A methionine, set between a glycine and a proline, marks a loop on the surface of the target, a metal-binding protein from Phenylobacterium. Nearby strands mix hydrophobic side chains with arginines. The binder is a 92-residue minibinder. All structures and binding outcomes here are computed predictions, not measurements.

Target sequence: MKDLSRRDAIWALVIAGLAPARALAESPFTVYRTAGCQCCQAWVSQMESAGYRPRTVIVDDLADVRLRYKIPADLAACHTAVIHGYVVEGHVPAEDVKALLRQRPQAIGIAVPGMPAGAPGMEQADGSREAFITLLLLDGGRRRIFARH

Starting binder: SFIELLQQLIDALDSADPKERRAIVILVHAKRNQYIARNRVSSEERRQFREARRRLQKYISRLGDEEWNPDRDLSSEVRRLARRLQRELDRQ

Computed backbone of the complex, before any changes:
């Protein structure tokens, strides 16, 4: 076990000058959405329940975000999230986000197309759900199934 | 109309090969979502969109694990329908 000397602590404060700014680094989990999107808010709440700390950014239009992150137009959703350099488009289950970060594939990210009943943030009052898929988004417009639900 | 063209794309699923089928399913979901986001959807349109979703459900469960690329896998006929669908969407 190594103890920092009092001089080392003093040097750290003097060299840094002021309060360290590293703790205010950008959240690794950013969610872009439009104002008033209730299902987007519900999805974010489920990511929080899974232990993530998403930071929401309200935009007027997601088109610029999707272009920046190379999200194909046919997969455009009501919100776009970015975590550790991966895109997470639409109502993706937290378990798929976890699997993505474990596997770290060479990919743009993952997406759930549409708004399937029962997907996270799309729960139905009568408990109904439909089968849906999460896609792996690859370079050049290529896709593969990432998970089935 | 928009929903009529959407249904024609769904009809094409029966004759599409697996790669085109995957591309059509995703296209239909995206365009339906864009329409709903941009328009007030009547009760009749909601029923029609639910029916379209129901028809797609059986194809979603049967999708294979292979890669696909809609830029390369859509037939010219389906591309024509998709362009007409986009024009109808833009009129709304």
């Amino acid at each position: 076990m190594k103890d920092l000397s009092r001089r080392d602590a003093i040097w750290a404060l003097v060299i840094a000058g002021l309060a360290p700014a590293r703790a205010l680094a950008e959240s690794p989990f950013t969610v872009y959405r439009t104002a008033g999107c209730q299902c987007c808010q519900a999805w974010v709440s489920q990511m929080e329940s899974a232990g993530y700390r998403p930071r929401t950014v309200i935009v007027d239009d997601l088109a610029d975000v999707r272009l920046r992150y190379k999200i194909p137009a046919d997969l455009a959703a009501c919100h776009t999230a970015v975590i550790h350099g991966y895109v997470v488009e639409g109502h993706v289950p937290a378990e798929d986000v976890k699997a993505l970060l474990r596997q770290r594939p060479q990919a743009i990210g993952i997406a759930v197309p549409g708004m399937p009943a029962g997907a996270p943030g799309m729960e139905q009052a009568d408990g109904s759900r439909e089968a849906f898929i999460t896609l792996l988004l690859l370079d050049g417009g290529r896709r593969r199934i990432f998970a089935r639900h | 109309s928009f929903i009529e063209l959407l249904q024609q794309l769904i009809d094409a699923l029966d004759s599409a090969d697996p790669k085109e089928r995957r591309a059509i399913v995703i296209l239909v979901h995206a365009k339906r979502n864009q329409y709903i986001a941009r328009n007030r959807v009547s009760s009749e349109e909601r029923r029609q969109f639910r029916e379209a979703r129901r028809r797609l459900q059986k194809y979603i469960s049967r999708l294979g694990d292979e890669e696909w690329n809609p830029d390369r896998d859509l037939s010219s006929e389906v591309r024509r329908l998709a362009r007409r669908l986009q024009r109808e969407l833009d009129r709304q």

At the start, the binder's Ile26, in helix 2, rests on target Leu135, while the binder loop spanning Leu63 to Pro70 lies along the target's strands. Each trial edits the best design so far, called the baseline, and only improvements are carried forward.

Trial 1 makes the loop edit Asn69Tyr, which is predicted to bind far worse than the baseline. Asn69 hydrogen-bonds to the backbone of target Gly140 and sits against Gly141 and Arg142. The variant cannot be placed reliably on the target, so any explanation is an inference, but a bulky ring is a poor mimic of a short amide.

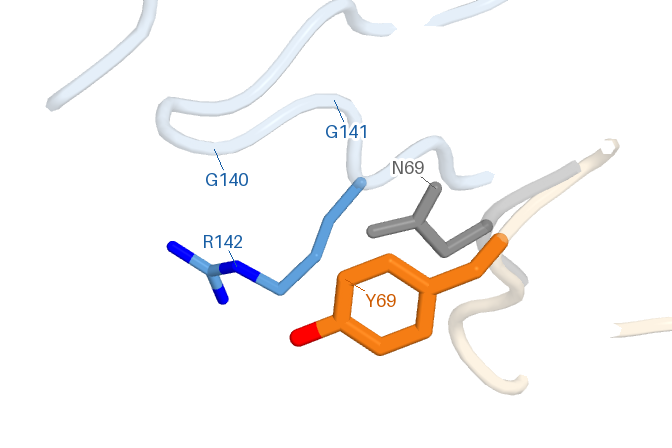
Asn69Tyr beside target Gly140, Gly141 and Arg142, with the old side chain gray, the new one orange and target residues blue. Throughout, dashed lines are the polar contacts of just the one model drawn; the text goes by what most predictions agree on, which may be fewer bonds.

In trial 2, with Asn69Gly in place, the binder is predicted to underperform the baseline, and its placement is again uncertain. Bulk cannot explain a loss with glycine. Both replacements remove the amide, which suggests that its hydrogen bond and fit matter. Asn69 stays.

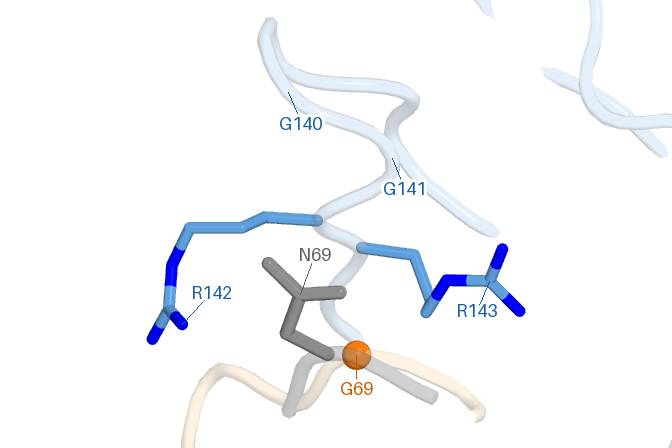
Asn69Gly beside target Gly140 through Arg143.

Trial 3's Ala37His variant gains predicted affinity and becomes the baseline. Ala37, in helix 2, has no steady partner, whereas histidine reaches target Met115. A ring resting on methionine's flexible, polarizable side chain plausibly supplies the gain.

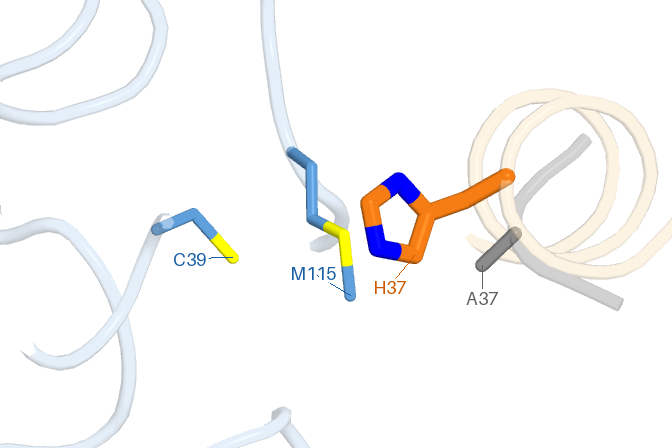
Ala37His near target Cys39 and Met115, with the old binder laid onto the new pose.

Trial 4 brings Asn33Asp to helix 2, and predicted binding moves upward. Asn33 touches target Gly114; aspartate keeps that contact, meets Met115 and hydrogen-bonds to its backbone. A carboxylate is a good acceptor for a backbone NH, which may outweigh repulsion from target Glu130 nearby. The edit is kept.

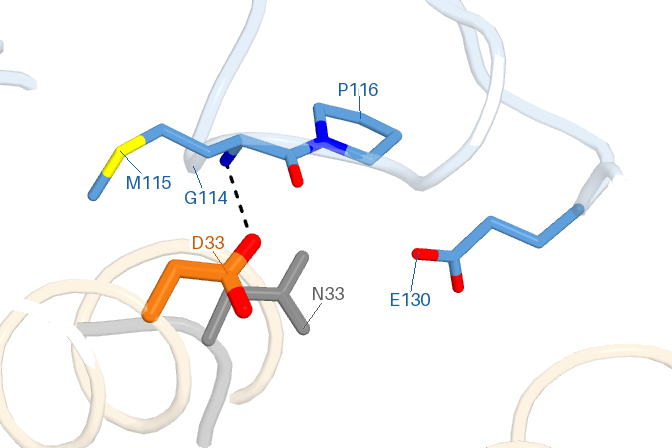
Asn33Asp with target Gly114, Met115, Pro116 and Glu130.

In trial 5, predicted affinity for the Leu63Ala variant goes down sharply. This loop position keeps its backbone hydrogen bond to target Arg148, but alanine no longer reaches Ile145. The binder's Gln57 also loses a hydrogen bond to target Glu130. Lost hydrophobic packing is a likely cause, and Leu63 stays.

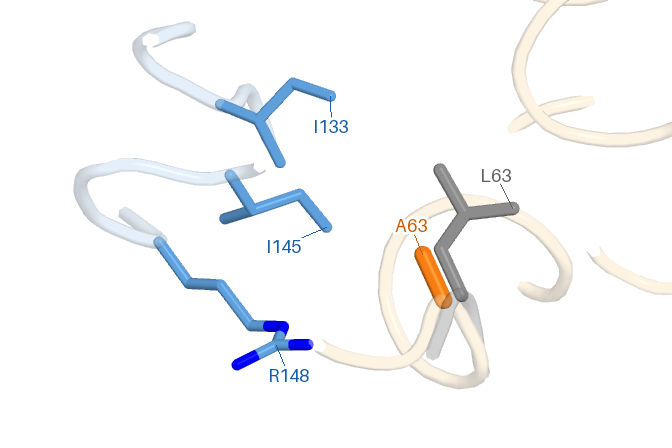
Leu63Ala with target Ile133, Ile145 and Arg148.

Trial 6 makes Ile26Leu, which binds far worse than the baseline in the prediction and is dropped. By now Ile26 nestles against target Pro113, Ile133 and Leu135, and leucine lets go of Ile133. The side chains are isomers, so moving the branch point may spoil the fit, though the lost contact need not be the cause.

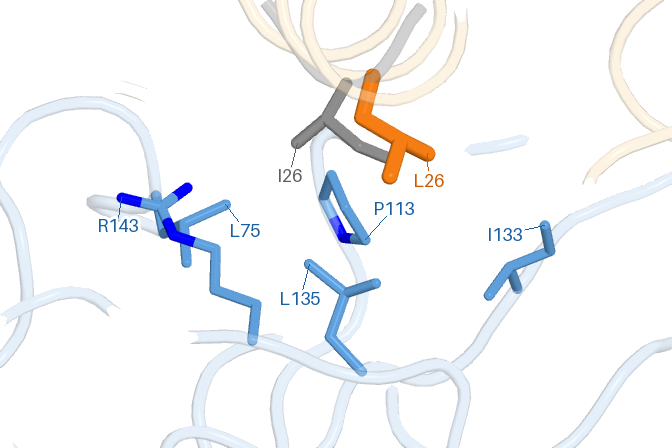
Ile26Leu among target residues including Pro113, Ile133 and Leu135.

With Ile60Leu in helix 3, trial 7's binder is predicted to roughly match the baseline. Isoleucine touches target Ala131, and leucine adds Phe132 and Ile133, while the binder's Gln57 comes away from target Glu130. These changes may cancel, and Ile60 remains.

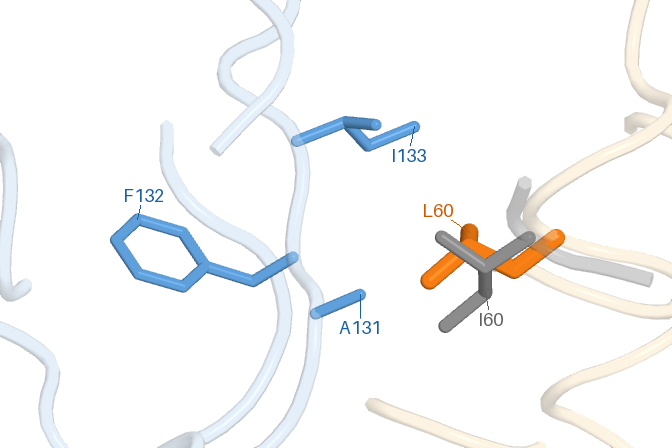
Ile60Leu with target Ala131, Phe132 and Ile133.

Trial 8's Gln34Arg variant keeps about the same predicted affinity and is set aside. From helix 2, either residue hydrogen-bonds to the backbone of target Ala76, so the added charge seems to offer little.

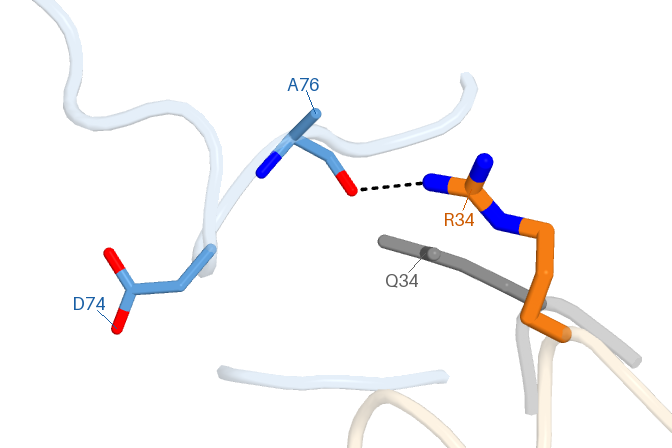
Gln34Arg near target Asp74 and Ala76.

Trial 9 pairs Ile26Val with Leu27Phe in helix 2, and predicted binding rises, so both enter the baseline. Valine holds target Pro113 and Leu135 but gives up Ile133, just as leucine does, so that loss alone cannot explain trial 6. Valine shares isoleucine's branching at the beta carbon, which may be what fits here. Neither residue at position 27 contacts the target consistently. The contacts do not explain the gain, and neither edit can be credited alone.

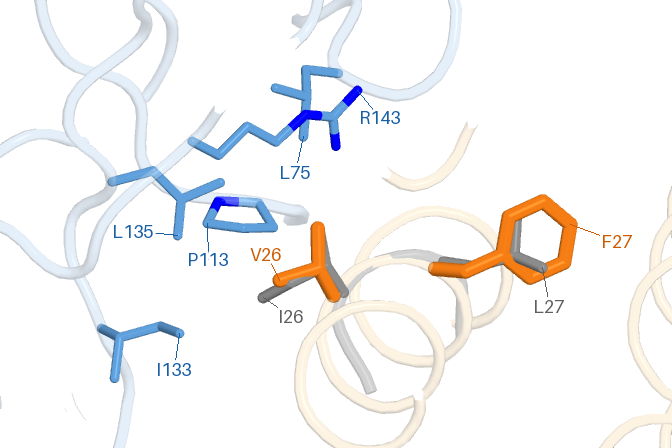
Ile26Val and Leu27Phe with target residues including Pro113, Ile133 and Leu135.

In trial 10, predicted affinity for the His29Met variant goes up, and this helix 2 edit is kept. Histidine leans on target Pro113, whereas methionine lies against Pro116 and Phe132. A flexible, nonpolar chain probably suits those rings well. The gain comes even though the binder's Asp33 again sits near the like charge of target Glu130.

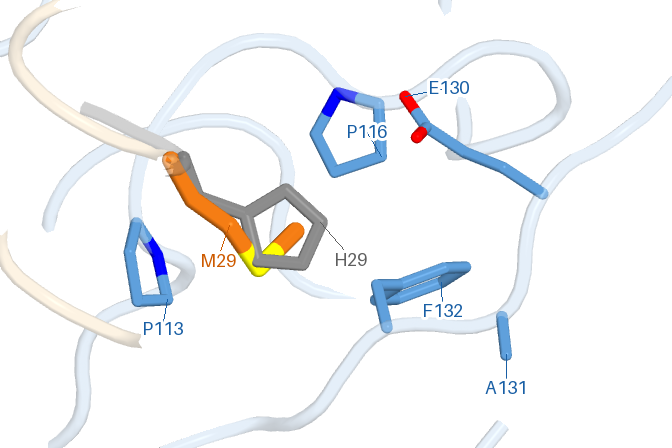
His29Met with target residues including Pro113, Pro116 and Phe132.

Trial 11 makes the loop edit Trp68Tyr, predicted to bind about as well as the baseline. Tryptophan spreads over target Leu135, Arg143, Arg144 and Ile145. Tyrosine retains only the packing and backbone-to-backbone hydrogen bond with Arg143, and the binder's Glu67 stops resting on target Arg142. The Arg143 contact may therefore matter more than the larger ring's reach. Trp68 stays.

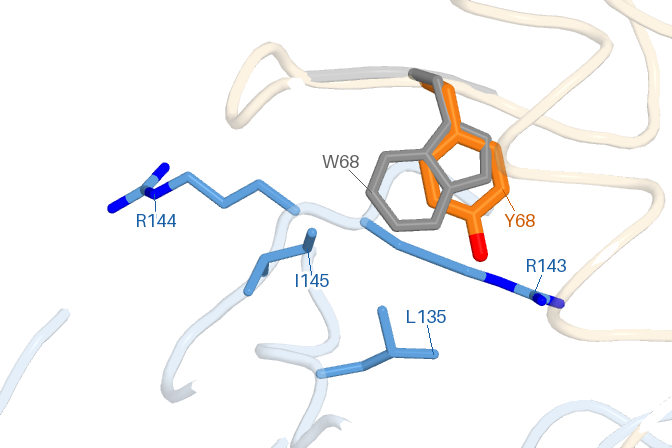
Trp68Tyr with target Leu135, Arg143, Arg144 and Ile145.

With Arg72Glu in place, trial 12's binder is expected to bind much like the baseline, which stands. Neither residue at this loop position has a lasting target contact, probably why reversing the charge matters little.

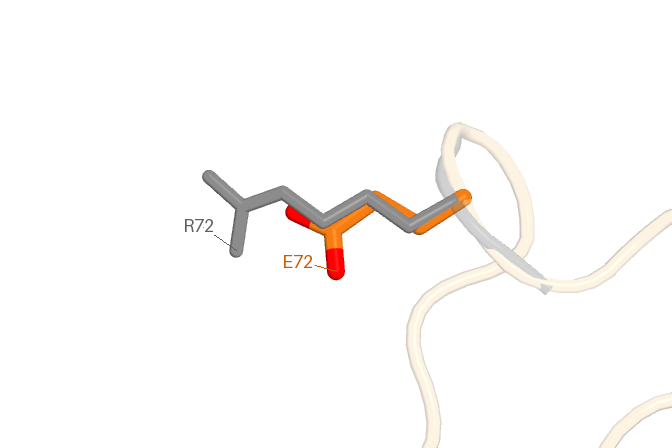
Arg72Glu, with no target residue close enough to draw.

Trial 13 repeats Leu63Ala on the newer baseline, and the variant loses predicted affinity, though less severely than before. Again the backbone bond to target Arg148 survives and the Ile145 contact goes. The binder's Ile60 now reaches target Phe132, perhaps softening the loss. Leucine is retained.

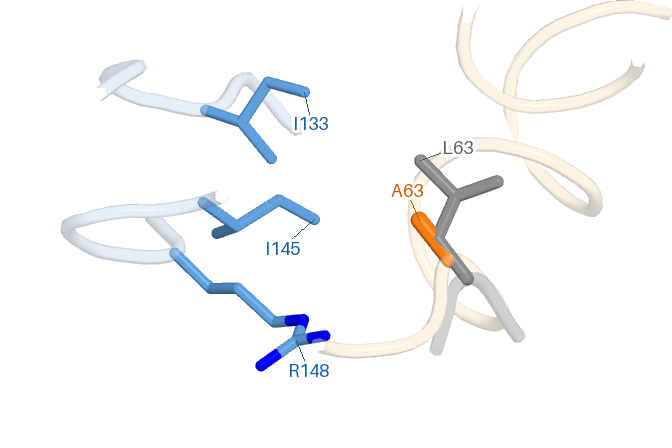
Leu63Ala beside target Ile133, Ile145 and Arg148.

Trial 14 puts Gln57Arg in helix 3, and predicted binding shows no clear shift. Glutamine lies against target Glu130 and Ala131 and hydrogen-bonds to the Ala131 backbone; arginine holds none of these contacts. The binder's Asp33 is also no longer close to Glu130, and eased repulsion might compensate. Gln57 remains.

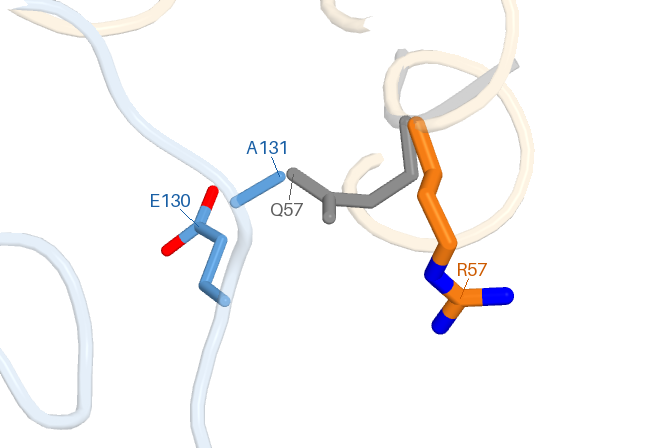
Gln57Arg near target Glu130 and Ala131.

In trial 15, predicted affinity for the Pro70Gly variant stays about the same, leaving the baseline unchanged. The loop proline rests on target Arg143, whereas glycine only grazes Asp74, Gly141 and Arg143. The binder's Gln34 and Asn69 lose their hydrogen bonds to the target backbone, and Glu67 loses its packing against target Arg142. Meanwhile, binder Asp71 nears the like charge of target Asp74, and binder Ile60 gains target Phe132. These mostly unfavorable changes do not explain the level outcome.

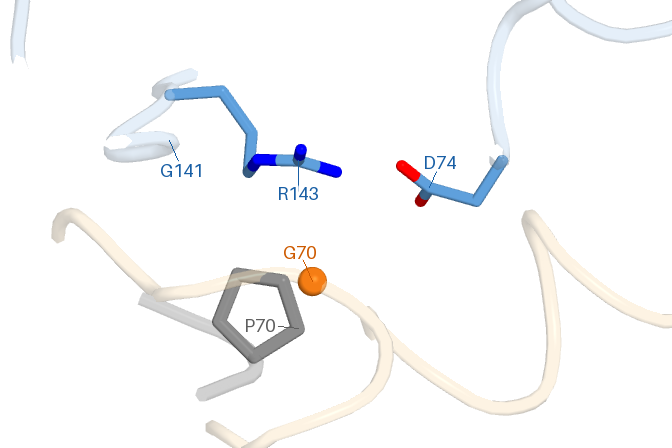
Pro70Gly with target Asp74, Gly141 and Arg143.

The best design is that of trial 10, carrying Ile26Val, Leu27Phe, His29Met, Asn33Asp and Ala37His. It is predicted to bind far better than the start, and its interface is modelled with confidence.

Final binder: SFIELLQQLIDALDSADPKERRAIVVFVMAKRDQYIHRNRVSSEERRQFREARRRLQKYISRLGDEEWNPDRDLSSEVRRLARRLQRELDRQ

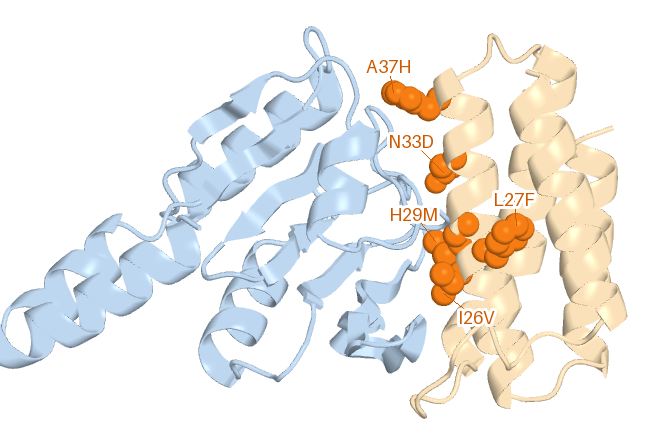
The final complex, with the target pale blue, the binder pale orange and side chains that differ from the start as orange spheres.

The predictions favor a binder that covers the target's methionine loop while holding its strands. On binder helix 2, that means histidine at 37 against target Met115, aspartate at 33 to accept a hydrogen bond from that residue's backbone, and a flexible hydrophobic chain at 29 against target Pro116 and Phe132. Position 26 appears to prefer a beta-branched residue, with valine tested only alongside Phe27. In the binder's loop, the predictions favor a hydrophobic side chain at 63 long enough to reach target Ile145, and asparagine at 69 beside target Gly140, although trial 15 suggests that its hydrogen bond is not the whole reason.

Binder positions 34, 57, 60, 68, 70 and 72 each tolerate the one replacement tried, without predicted gain. The edits to avoid, on these predictions, are leucine at 26, alanine at 63, and tyrosine or glycine at 69.